# Mutating a minibinder against the sulfur carrier protein ThiS

The target was the bacterial sulfur carrier protein ThiS.

Target sequence: MRIFANGSPYDVDAGATVTDFIRSRALDPRFVVVERNGEPLERERYDEVHLGEGDRLELVRAVAGG

Starting binder sequence: SNEPRRHKIRIRIKKEYKESLEGHLSGLRVIDETEDSVEFTLFMVFASSQFREKMQQLFAIILAAAGPDGLEPVYFSRATEEDEEALQ

A model of the two together, with the target as the first chain:
Amino acid sequence: MRIFANGSPYDVDAGATVTDFIRSRALDPRFVVVERNGEPLERERYDEVHLGEGDRLELVRAVAGG
Amino acid sequence: SNEPRRHKIRIRIKKEYKESLEGHLSGLRVIDETEDSVEFTLFMVFASSQFREKMQQLFAIILAAAGPDGLEPVYFSRATEEDEEALQ
């Protein structure tokens, strides 16, 4: 299925969670904030929310020094 | 529509950076304080189209105020009805 993240399209496996997607981008879910389809997505829900066709994600990472 | 909405951010940092962060951001409310750390709530109003810009700016400010030591996971959500009432 196809989703959009930060304006770019991605093909993701059926059943993929938000956590799965973040990790597929080589990002640490603890240091990424997510807005899904215009709504904040709480960190506690990343593991339980499954991506759907046409989902629009905005991701911002906190960048640590070092 | 792209209406501004209120968001709630919880930020935890080492206690030694409390005053530094308070000097960089207005509107911080202490919600927990231990011997080693302090946690704040910050409310920000912005439209969905501003989400990335606003969060990037916030993270840059936290990094500037507390350096790498201040980068704990932040918690981001919509302000609740209870939050709105408390802000009156």

All structures and outcomes described here were computed, and none has been verified by measurement.

## M55I+F59Y+F76Y

According to the model, M55I+F59Y+F76Y likely diminished binding relative to the starting design, which remained the running best. Binder Phe59 had packed against target Val33, Val60, Arg61 and Ala62, whereas Tyr59 kept only Val33 and Ala62. Binder Ile55 retained methionine's partners, and Tyr76 added a hydrogen bond to target Glu35. The lost packing may have outweighed that bond.

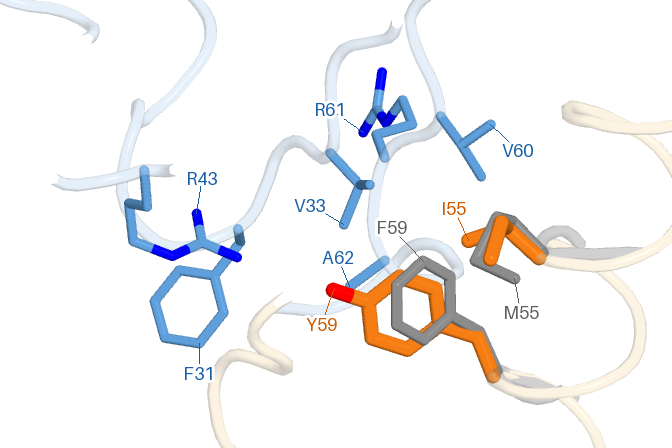
F59Y and M55I near target Val33, Val60 and Ala62, with old side chains gray, new ones orange and target residues blue. Throughout, dashed lines are the polar contacts of just the one model drawn; the text follows the consensus of the predictions, so the two can differ.

## F51S

When binding was modelled for F51S, the result was a large loss relative to the running best. Phe51, on the binder's second helix, had lain against target Val33, Val34, Glu35, Glu58 and Val60. With serine, the binder could not be placed reliably, suggesting that a small polar group could not replace the ring's broad packing surface.

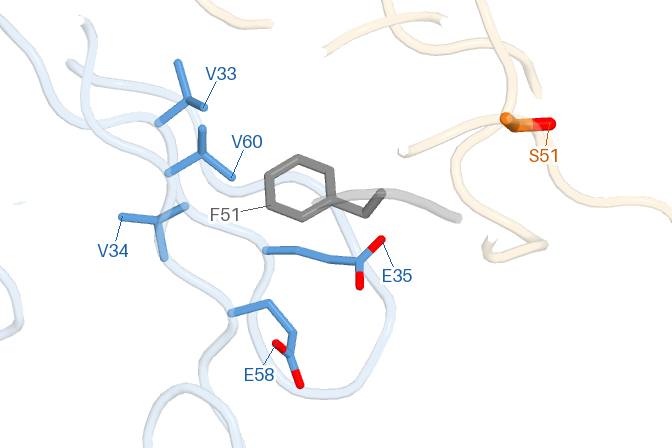
F51S laid onto the earlier design's pose, beside target Val33, Glu35, Glu58 and Val60.

## F51W+Q56L+R78F

Given F51W+Q56L+R78F, the binder was predicted to bind far worse. No dependable binding arrangement emerged. Tryptophan may have crowded the site of binder Phe51, while phenylalanine could not reproduce binder Arg78's salt bridge to target Glu39. Binder Gln56 had only grazed target Val60.

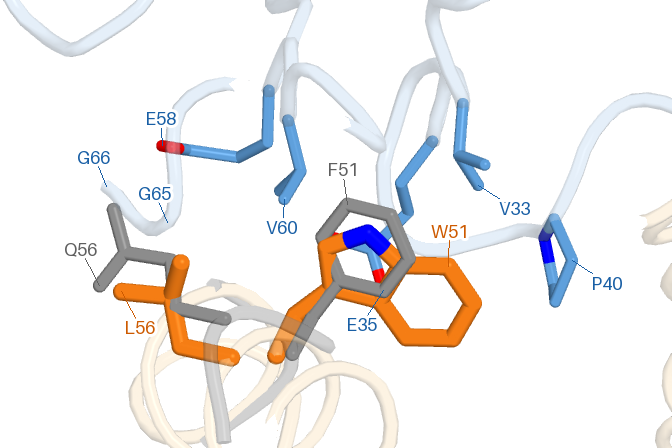
F51W and Q56L with target Val33, Glu35, Glu58 and Val60.

## E72D

The model indicated that E72D likely enhanced binding, and this variant became the running best. The mutation shortened an acidic side chain on the binder's fourth strand, which only brushed target Phe31 before and after. Binder Leu71 also lost its packing against target Ala64, so the contacts did not explain the gain.

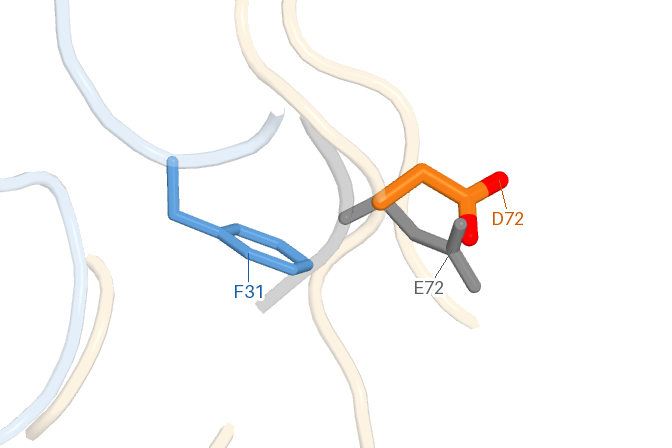
E72D beside target Phe31.

## R52Y+F59L+F76W

Computed binding for R52Y+F59L+F76W showed a large loss against the running best. The model found no convincing placement. Tyrosine removed the charge that had paired binder Arg52 with target Glu58, leucine offered less surface than binder Phe59, and tryptophan enlarged a ring that had rested on target Val33 and Pro40. Any of these could have contributed.

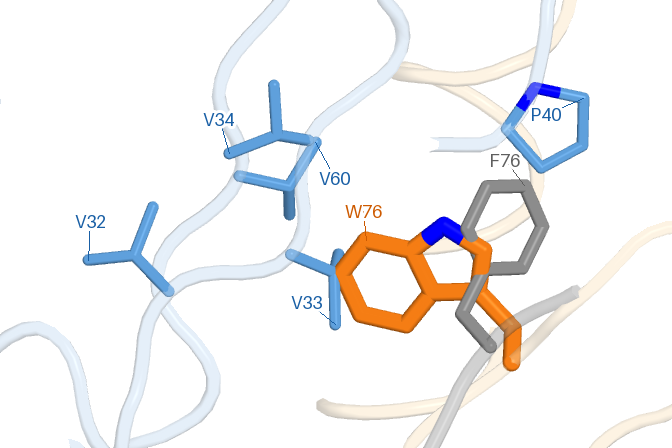
F76W laid onto the earlier design's pose, near target Val33, Val34 and Pro40.

## F59Y+R78Y

With F59Y+R78Y, the binder was expected to bind much more weakly. Binder Tyr59 again packed less widely than phenylalanine, reaching only target Ala62. Binder Tyr78 gained packing and a hydrogen bond to the backbone of target Val34, but gave up arginine's bonds to target Gly38 and Glu39. Binder Phe76 also left target Pro40. The new contacts apparently could not repay these losses.

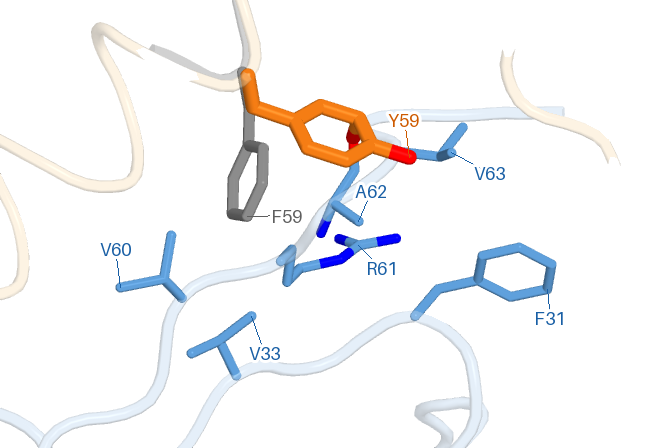
F59Y among target Val33, Val60, Arg61 and Ala62.

## L71F+D72L

By the model's account, L71F+D72L likely diminished binding. In a binder loop, Phe71 packed against target Ala62, which leucine had only skimmed, while binder Leu72 stayed at the fringe of target Phe31. Binder Arg10 gained a salt bridge to target Glu44. These contacts offered no clear reason for the decline.

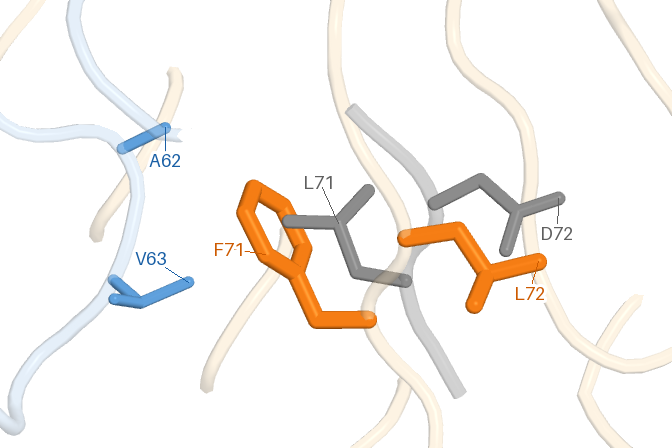
L71F and D72L with target Ala62 and Val63.

## F51I+L63Y

For F51I+L63Y, the predicted result was a large loss of binding. Binder Ile51 kept target Glu35 and Glu58 but lost the valines that phenylalanine had covered. On the same helix, Tyr63 kept target Ala64 but lost Val63, and binder Arg52 stopped packing against target Glu58. Hydrophobic character alone seemed insufficient at position 51, although the two mutations were not separated.

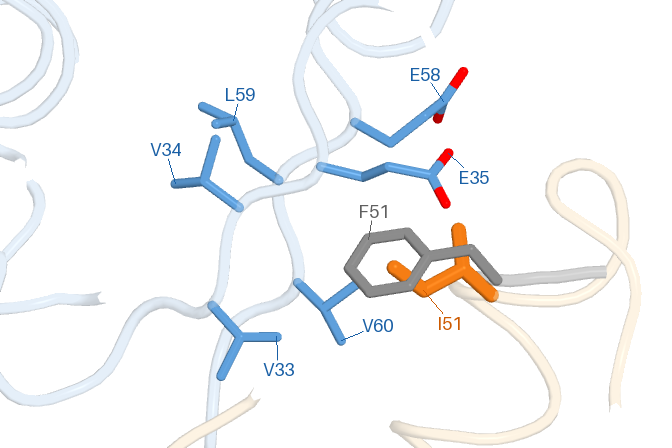
F51I facing target Val33, Val34, Glu35, Glu58 and Val60.

## M55L+L63E

Once given M55L+L63E, the binder was predicted to bind far worse. Binder Leu55 held target Val60 but lost methionine's contact with Val33. Binder Glu63 lost target Val63 and brought a charge to a nonpolar patch. Binder Arg52 also lost packing on target Glu58. Thinner packing along the helix probably outweighed a new hydrogen bond from binder Tyr75 to target Arg43.

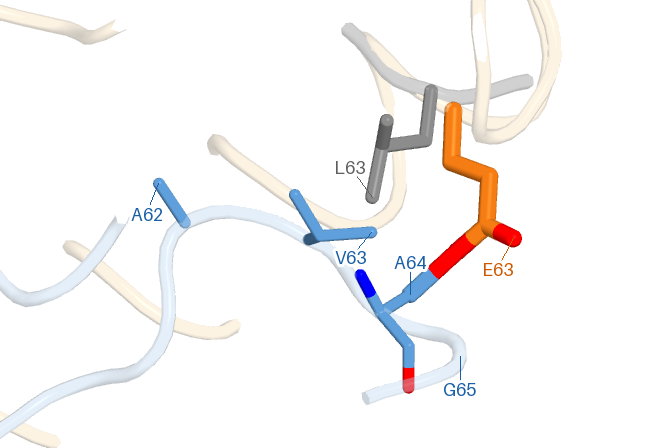
L63E near target Ala62, Val63 and Ala64.

## H7F

The model suggested that H7F likely diminished binding greatly. His7, on the binder's first strand, had hardly met target Pro40, whereas phenylalanine packed against it. Binder Arg78 lost its hydrogen bond to the backbone of target Gly38, while binder Arg5 and Ser48 gained such bonds and Arg10 paired with target Glu44. The contacts left so large a loss unexplained.

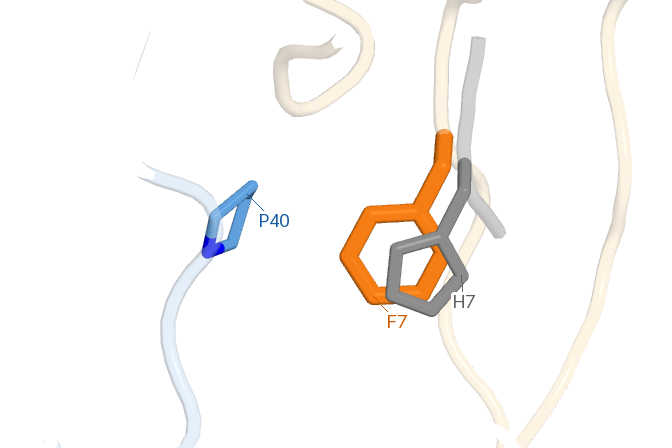
H7F beside target Pro40.

## F59N+F76W+R78M

Modelled binding for F59N+F76W+R78M fell far below that of the running best. The binder shifted, and its Asn59 hydrogen-bonded to the backbone of target Val63 but abandoned Val33, Val60 and Arg61. Binder Trp76 exchanged target Pro40 for Ala62, and the uncharged Met78 lost the bonds to target Gly38 and Glu39. Both lost packing and lost charge pairing plausibly mattered.

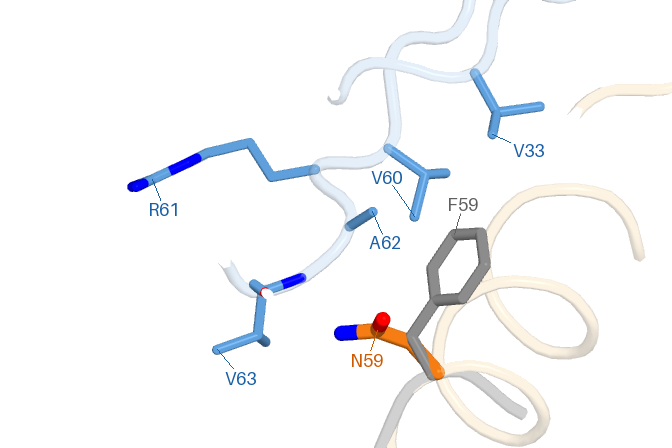
F59N with target Val33, Val60, Ala62 and Val63.

## P73S+Y75W

Carrying P73S+Y75W, the binder was predicted to bind better, and both mutations joined E72D in the running best. On the binder's fourth strand, Ser73 traded proline's packing against target Arg30, Phe31 and Arg43 for a hydrogen bond to Arg43. Binder Trp75 stayed against that arginine, a suitable partner for an aromatic ring, but lost target Glu44.

Binder Val74 gained a backbone-to-backbone hydrogen bond with target Arg30, binder Leu71 packed against target Phe31, and binder Arg10 paired with target Glu44, although binder Arg78 released target Gly38. Removing proline may have let the strand settle closer, but neither mutation was tried alone.

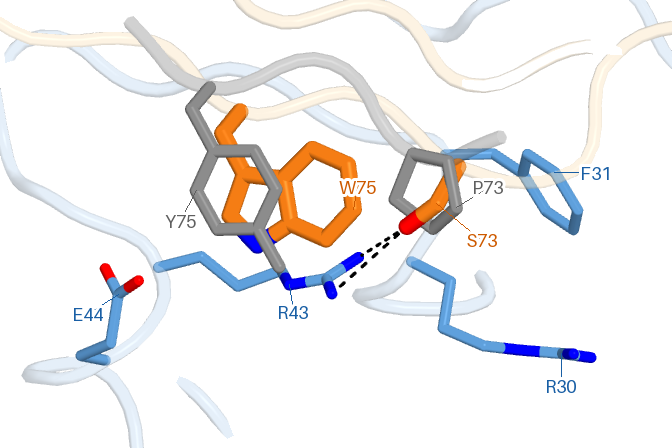
P73S and Y75W alongside target Arg30, Phe31, Arg43 and Glu44.

## R5N+V74S+F76Y

According to the model, R5N+V74S+F76Y likely weakened binding severely. The complex could not be modelled with confidence. Binder Arg5 had lacked a steady partner, but Val74 had packed against target Phe31 and Val33, and binder Phe76 against target Val33, Val34, Glu35 and Pro40. Adding hydroxyl groups to this largely nonpolar contact may have been costly.

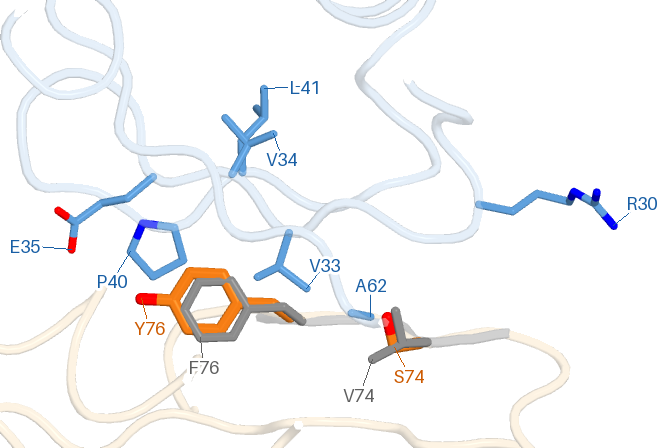
F76Y and V74S near target Arg30, Val33, Glu35 and Pro40.

## T41A+A66L+S73G

When binding was computed for T41A+A66L+S73G, the result was a gain over the running best, and all three mutations were carried forward. Binder positions 41, in a strand, and 66, in a loop, made no lasting target contact before or after. Binder Gly73 lost serine's hydrogen bond to target Arg43, yet binder Leu63, Leu71 and Val74 all gained packing against target Ala62. Glycine's flexibility might have allowed this, though the other mutations could also have contributed.

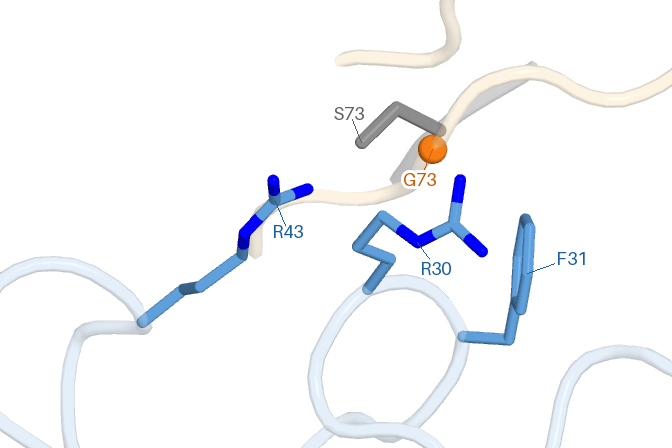
S73G with target Arg30, Phe31 and Arg43.

## F51N+L71K+R78H

Given F51N+L71K+R78H, the binder was expected to bind far worse. Its Asn51 made no steady contact, its Lys71 lost leucine's packing against target Phe31 and Ala62, and its His78 lacked the salt bridge to target Glu39. The binder shifted, gaining contacts along its fourth strand while its Ser48, Arg52 and Met55 lost some. This was consistent with Phe51 anchoring the helix.

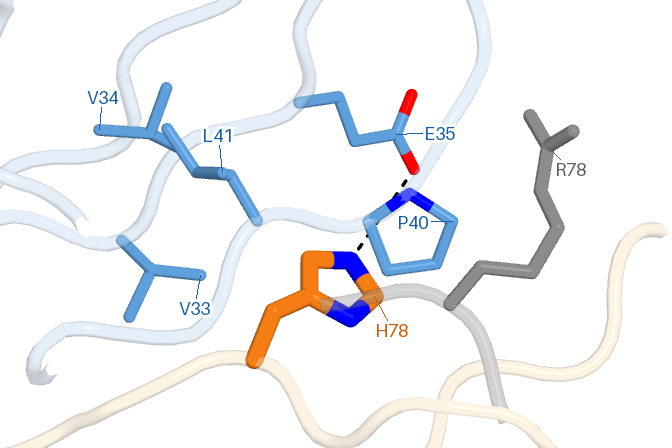
R78H near target Val33, Glu35 and Pro40, with the old binder laid onto the new pose.

## H7E

The model indicated that H7E likely diminished binding greatly. Binder Glu7 packed against target Pro40, which histidine had only brushed, and binder Val74 lost its backbone hydrogen bond to target Arg43. Since phenylalanine had also fared badly here, charge alone was an unlikely explanation; closer contact with target Pro40 may have disturbed the fit.

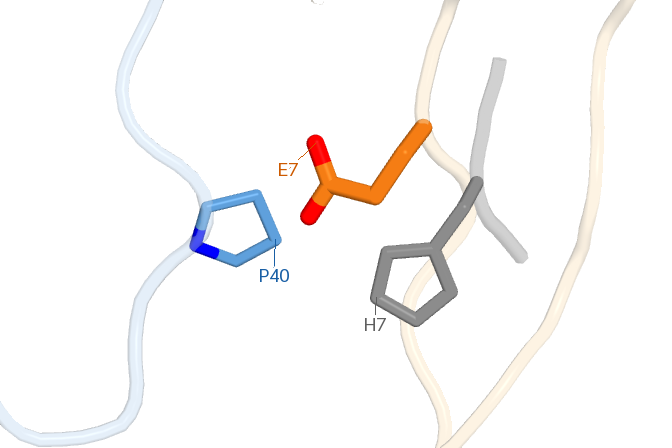
H7E beside target Pro40.

## The final design and what the predictions favor

The overall best design carried T41A+A66L+E72D+P73G+Y75W. It was predicted to bind far better than the starting design, with a confidently modelled interface.

Final binder sequence: SNEPRRHKIRIRIKKEYKESLEGHLSGLRVIDETEDSVEFALFMVFASSQFREKMQQLFAIILAALGPDGLDGVWFSRATEEDEEALQ

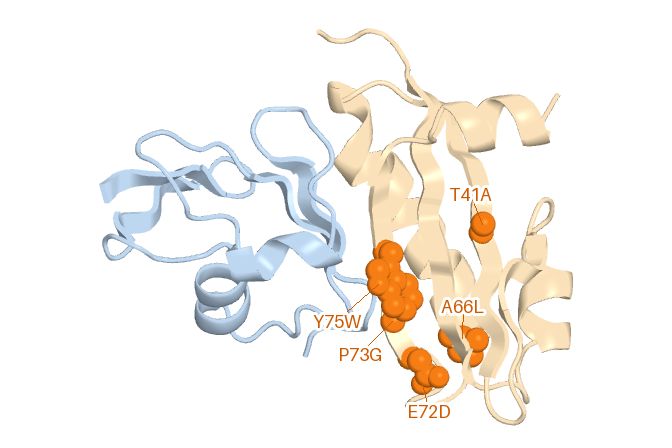
The final complex, with the target pale blue, the binder pale orange and side chains that differ from the start as orange spheres.

The predictions favor a hydrophobic binder face over target Val33 and Val60, built from Phe51, Met55, Phe59 and Phe76. The evidence is most direct for Phe51, which was also mutated alone. Aliphatic binder residues at 63, 71 and 74 extend this face toward target Phe31 and Ala62. Around it, binder arginines at 10, 52 and 78 pair with target Glu44, Glu58 and Glu39, respectively, and binder Ser48 hydrogen-bonds to target Glu35.

Along the binder's fourth strand, the predictions favor aspartate at 72 and, in combination with other mutations, a small residue at 73 and tryptophan at 75. They disfavor replacing binder His7 with phenylalanine or glutamate, and variants that remove Arg78, resize the central phenylalanines or make the hydrophobic face more polar, even when new contacts appear in exchange.